Mutants of a minibinder against GTP cyclohydrolase 1

The target was GTP cyclohydrolase 1 from Saccharolobus islandicus.

Target sequence: MQKTELDDQKLVEEIARRIREILELLGENPEREGLKETPERVAKALLEMTSGLRTPPPQIKVFSLGEDGEVYEKNQIVLIKDVNFSSLCEHHMLPIIGKIHVAYIVSNSGKVAGFSKIIRIVNYYSSRLQIQERLVEQIADAIMNSEIKPKGVMVIGNAIHMCSYVRGVKDKEAKLVSVAYRGLFKTNRALQNHVFRLLDNANKVNLL

Starting binder sequence: GEEELEEEVKEVALKVVEAMMEKENYEVKESFSLVFAVLLDPDDEDNYATVEIKLEPGEVDFYVYLNGDEVSLEELLEALKELLKIVEKYN

Co-folded model of the target and the binder:
Amino acid sequence: MQKTELDDQKLVEEIARRIREILELLGENPEREGLKETPERVAKALLEMTSGLRTPPPQIKVFSLGEDGEVYEKNQIVLIKDVNFSSLCEHHMLPIIGKIHVAYIVSNSGKVAGFSKIIRIVNYYSSRLQIQERLVEQIADAIMNSEIKPKGVMVIGNAIHMCSYVRGVKDKEAKLVSVAYRGLFKTNRALQNHVFRLLDNANKVNLL
Amino acid sequence: GEEELEEEVKEVALKVVEAMMEKENYEVKESFSLVFAVLLDPDDEDNYATVEIKLEPGEVDFYVYLNGDEVSLEELLEALKELLKIVEKYN
């Protein structure tokens, strides 16, 4: 069902009303100057950060086709590295902030995705209440089941959970690393190690 | 020479990126990298060739890396040319 701007405005108003009530329960005065607009701003932010709950997943358009069987006697890895992401941890609705890396092995049919489509998939699944482990698994499945038809997918998330940073243990340096493997990456440790080495930014010659 | 091969690798890698960006009509707003890696033997962790292309708003950086001696700049170039053919045939 397609939402209209009126439906979005109604959601903002309904959420904002509940946020105002929460502020009162916390002991604040929602009428004070610094908080007058806060309920509406929070409502809009929450709807933005959870937009993946209400929209269909992006389509992964691929570059293909023609010369089947020509593509690479060698395994070629395409890695989109250092994709910024943020999400909401479903346990406390506090932010998860970090990097996601997506690697896939080009299929024998030679299909590849435009890199913006990979970034859009990362953002789509991040725009939900999430567990980091589930997030990387969902991204891997989306790519593995796409028209890319890769020989394998590996998705790595490396993020700080704000619940650990600002409450609970308050560990400012802790990062959670999660990895999802599909296809050839599931059983071939040398391929997995190649991706980790590519992420390490080993000594490289700058051609520019 | 090796310098001439490195320049050709950069040229073809840039064409791959330009073709992929052109088909996406994509504007780079935040930094990320594209890495193309060629492996001769998936069970040999020490032999691969890579190009890393770091994209930033208004800037592109290239890094070429050989690890080990079984995958050469020539093989990386050949793989990139094959990838470019695939990207160019889209549409």

All structures and binding effects described here were predicted by computation, and none was measured.

Changing binder Lys10 to Ser and Tyr26 to His was predicted to be highly unfavorable for binding. Lys10, in the first helix, had touched target Leu208, and loop residue Tyr26 had rested against target Phe115 and Ser116. The mutant could not be placed reliably on the target, so neither mutation could be singled out. The starting design remained the incumbent, the best so far.

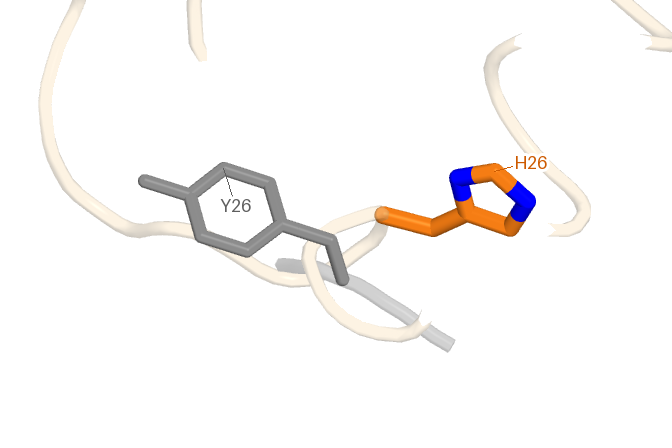
Tyr26 to His, with the old binder overlaid on the new pose, the old side chain gray and the new orange; no target residue (blue elsewhere) is near enough to draw. The close-ups each come from a single predicted structure, whose polar contacts are dashed; the description keeps to bonds found in a majority of the models.

With Ser33 to Thr and Asp44 to Ser installed, the binder was expected to be far inferior. Ser33, in the first strand, had paired its backbone with target Lys81, while loop residue Asp44 had a backbone hydrogen bond to target His194. No trustworthy pose emerged to explain the loss.

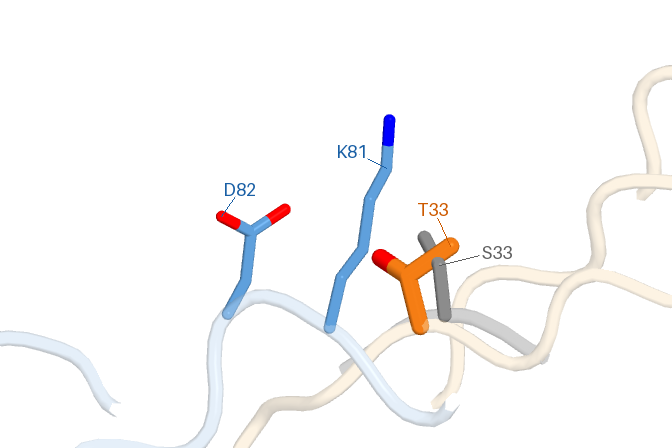
Ser33 to Thr, beside target Lys81 and Asp82.

When Pro42 to Phe and Tyr90 to Phe were made, predicted binding was much poorer. Both sat in loops. Phe42 kept proline's contact with target Leu191 and added Asn75 and Leu184, while Phe90, lacking tyrosine's hydroxyl, still touched target Phe63. These local contacts did not explain the drop, and the incumbent stayed.

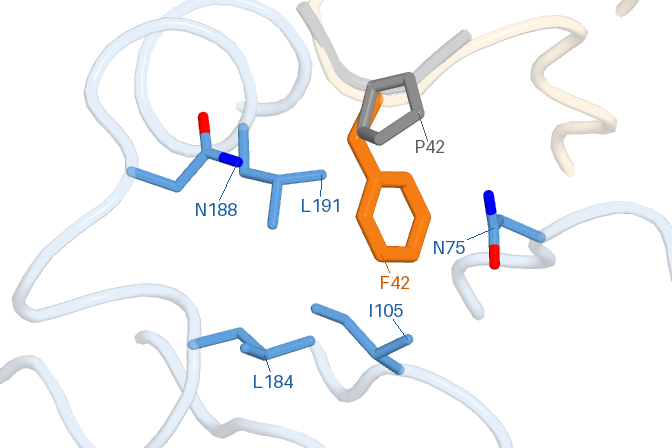
Pro42 to Phe, among target Asn75, Ile105, Leu184, Asn188 and Leu191.

The mutant carrying Lys10 to Ile and Val64 to Tyr roughly maintained its computed affinity. Lys10 had touched target Leu208, and Val64, in the third strand, target Leu207. The pose shifted and neither replacement held a steady contact, suggesting that this end of the target was dispensable. Neither mutation was kept.

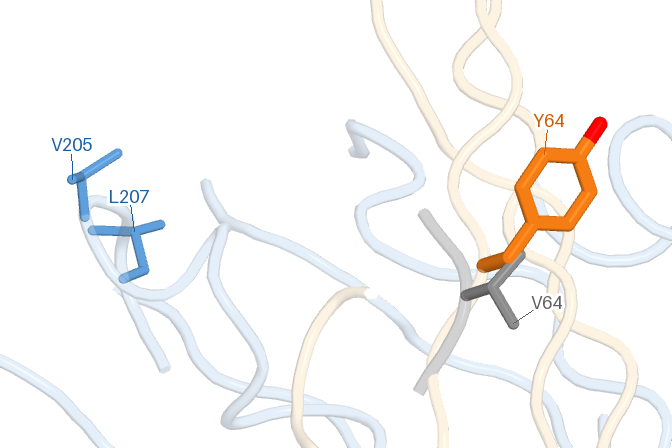
Val64 to Tyr, near target Val205 and Leu207.

Ala79 to Asn with Leu83 to Ala, both in the second helix, was predicted to be about neutral. Ala79 had only grazed target Tyr72 and Gln76, whereas the asparagine hydrogen-bonded to both. Shortening Leu83 removed its hydrophobic contact with target Val112. Gain and loss may have cancelled, and the incumbent was retained.

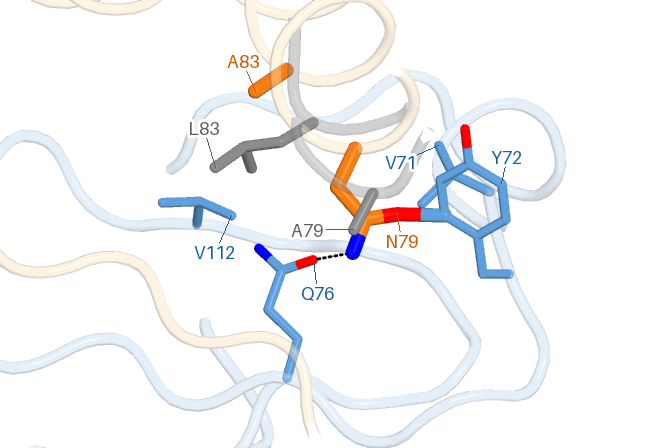
Ala79 to Asn and Leu83 to Ala, with target Val71, Tyr72, Gln76 and Val112.

With Glu45 to Asn and Lys89 to Asn installed, the binder was predicted to be far superior. Loop residue Glu45 had formed a salt bridge with target Arg197; Asn45 kept a backbone hydrogen bond there and bonded to the backbone of target Ala190. In the second helix, position 89 exchanged a salt bridge with target Glu67 for contact with Leu65, and nearby binder Ile86 reached target Ser64. Better seating of that helix may have helped, though neither mutation was tested alone. This mutant became the incumbent.

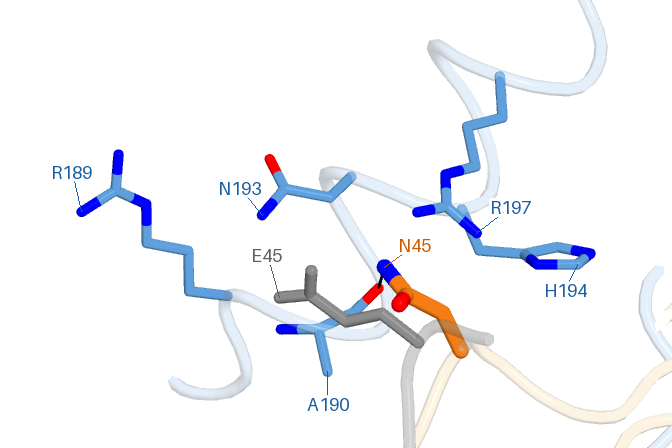
Glu45 to Asn, facing target Ala190, Asn193, His194 and Arg197.

When Phe32 to Val and Thr50 to Met were made, modelled binding was much poorer. In the first strand, Phe32 had lain against target Phe115 and Ile119, but the smaller valine reached only Ile119. In the second strand, Met50 retained threonine's contact with target Leu198 and added Lys204. Binder Met20 also lost target Phe115, so thinner hydrophobic packing was a plausible cause. The pair was discarded.

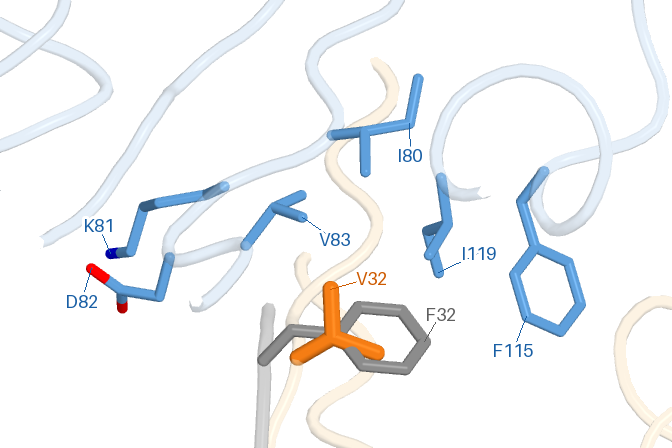
Phe32 to Val, with target Ile80, Val83, Phe115 and Ile119.

The mutant combining Pro42 to Phe and Tyr90 to Glu showed increased predicted affinity and became the incumbent. Proline had touched target Asn75 and Leu191; the larger ring also reached Ile105, Lys151 and Leu184, a largely hydrophobic patch. Glu90 gave up target Val62, kept Phe63 and hydrogen-bonded to the Ser64 backbone. Since Phe42 had earlier appeared in a much poorer mutant, the difference probably lay in position 90 or the intervening mutations.

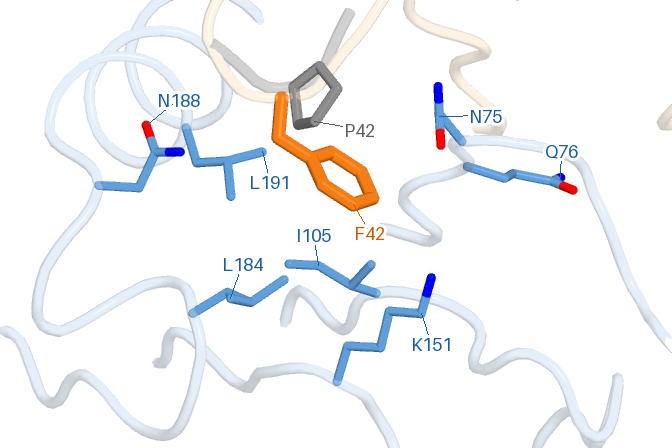
Pro42 to Phe, among target Asn75, Ile105, Lys151, Leu184 and Leu191.

Asn45 to Glu with Glu90 to Ser was predicted to be slightly favorable, and both were carried forward. The restored Glu45 regained its salt bridge with target Arg197 and its hydrogen bond to Asn193. Ser90 preserved glutamate's contacts with target Phe63 and Ser64. This suggested that the earlier large gain had not depended on asparagine at position 45.

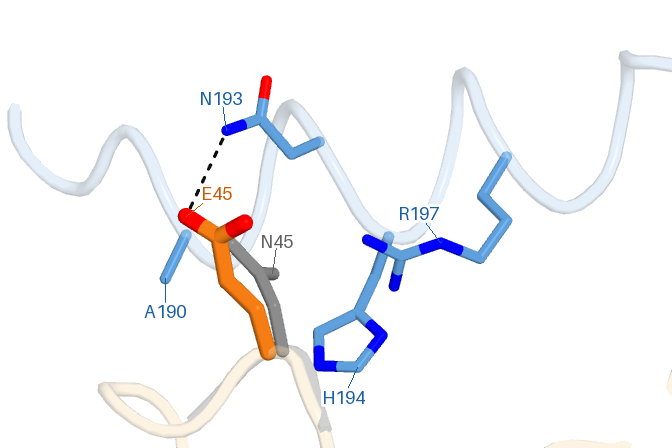
Asn45 to Glu, facing target Ala190, Asn193, His194 and Arg197.

With Glu24 to Val and Ser33 to Glu installed, the binder was expected to be far inferior to the incumbent. Glu24, in the first helix, had hydrogen-bonded to the backbone of target Phe115, Ser116 and Lys117, which a valine side chain cannot do. Ser33 had paired with target Lys81. Losing Glu24's bonds was a possible cause, but no reliable pose was available to check.

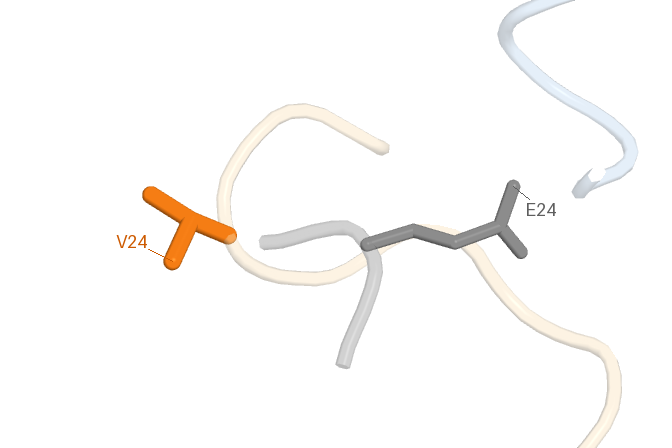
Glu24 to Val, with the old binder overlaid on the new pose and no target residue near enough to draw.

When Ser33 to Trp and Glu78 to Trp were made, predicted binding was comparable, and the incumbent stayed. Trp33 preserved the backbone pairing with target Lys81 and spread onto Asp82, Ala202 and Asn203. In the second helix, Trp78 still touched target Lys74 but lost glutamate's salt bridge. Position 33 apparently had room for bulk, although the pair brought no net benefit.

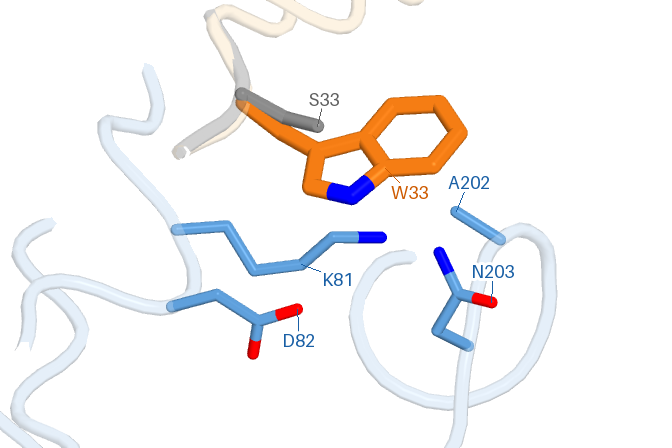
Ser33 to Trp, with target Lys81, Asp82, Ala202 and Asn203.

The computed affinity of the mutant with Phe36 to Thr and Asp43 to Thr decreased sharply. In the first strand, Phe36 had covered target Val78; threonine instead hydrogen-bonded to target Gln76 and the Ile77 backbone. In the following loop, Thr43 lost aspartate's hydrogen bond to target Asn188 and only brushed Ala190. The new polar bonds seemed a poor substitute, and neither mutation was kept.

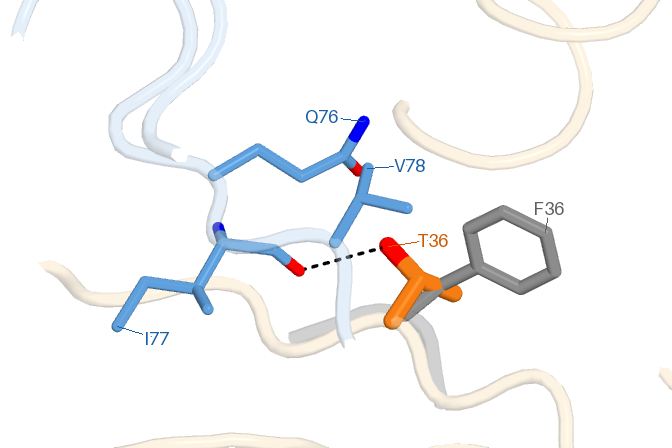
Phe36 to Thr, beside target Gln76, Ile77 and Val78.

Glu24 to Thr with Lys85 to Tyr was predicted to be unfavorable and was set aside. Thr24 still touched target Ser116 but made none of glutamate's hydrogen bonds, while position 85, in the second helix, moved from target Leu65 to Gly66. Although polar, threonine was probably too short to replace the carboxylate.

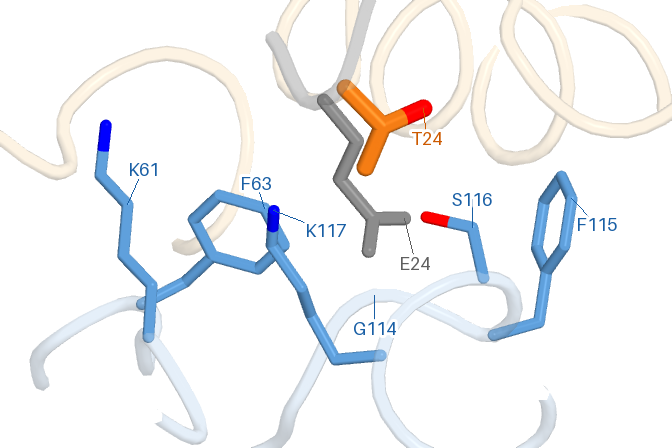
Glu24 to Thr, near target Gly114, Phe115, Ser116 and Lys117.

With Ala37 to Trp and Glu52 to Asp installed, the binder was modelled as far inferior to the incumbent. Ala37, in the first strand, had paired its backbone with target Ile77. In a shifted pose, Trp37 instead lay against target Gln76, Val78, Val106 and Val112. In the second strand, position 52 traded its salt bridge with target Lys81 for hydrogen bonds to Asn201 and Asn203. The bulky indole may have disrupted the strand pairing.

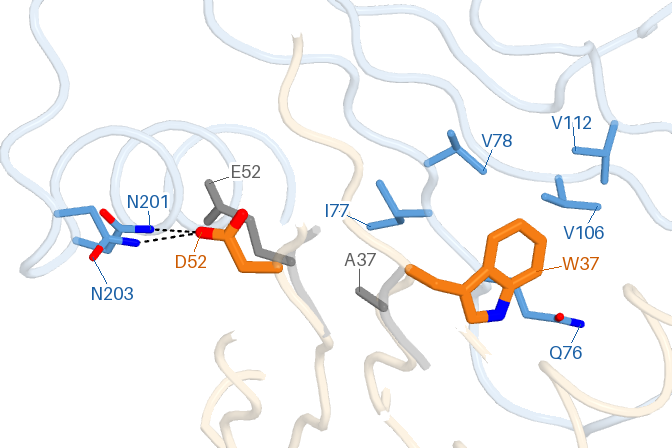
Ala37 to Trp and Glu52 to Asp, with the old binder overlaid on the new pose, near target Gln76, Ile77, Val78, Val106, Val112, Asn201 and Asn203.

When Leu34 to Trp and Thr50 to Ile were made, predicted binding was comparable. Like leucine, Trp34 in the first strand met target Ile80 and Phe115, and like threonine, Ile50 met target Leu198. Both sites seemed to tolerate these larger hydrophobic residues, but neither mutation was adopted.

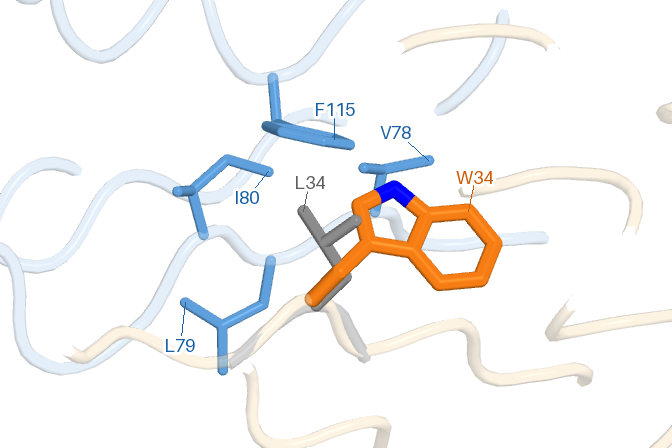
Leu34 to Trp, with target Val78, Leu79, Ile80 and Phe115.

The best design differed from the start by Pro42 to Phe, Lys89 to Asn and Tyr90 to Ser. It was predicted to bind far better, with a confidently modelled interface.

Final binder sequence: GEEELEEEVKEVALKVVEAMMEKENYEVKESFSLVFAVLLDFDDEDNYATVEIKLEPGEVDFYVYLNGDEVSLEELLEALKELLKIVENSN

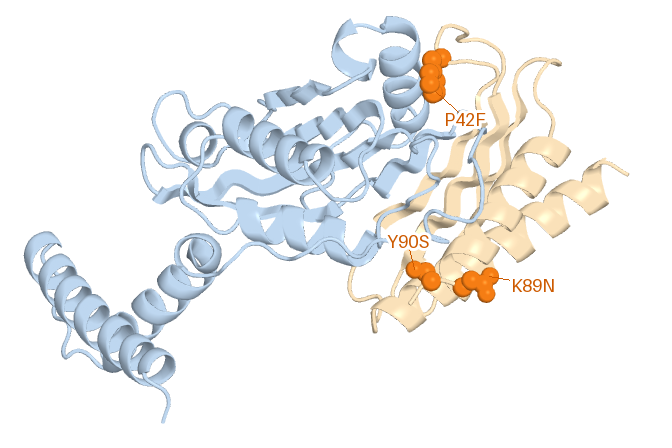
The final complex, with the target pale blue, the binder pale orange and side chains that differ from the start as orange spheres.

Overall, the predictions favored a binder strand whose backbone at positions 33, 35, 37 and 39 paired with target Lys81, Leu79, Ile77 and Asn75. Hydrophobic and aromatic binder residues, including Met20, Met21, Tyr26, Phe32 and Leu34, surrounded target Phe115, while binder Phe36 covered target Val78. Acidic side chains supplied polar anchors: binder Glu24 at the target backbone around Ser116, Asp43 at target Asn188 and Glu52 at target Lys81. Binder position 45 accepted Glu or Asn. The preferred combination also placed binder Phe42 against target Leu184 and Leu191, with Asn at 89 and a residue at 90 able to hydrogen-bond to the target Ser64 backbone.

The predictions disfavored mutants that shortened binder Glu24 or Glu52, replaced Tyr26, Phe32 or Phe36, or put bulk at position 37. Because mutations came in pairs, these warnings remained inferences. Tryptophan was tolerated at positions 33 and 34, but extra bulk there came with no clear gain in predicted binding.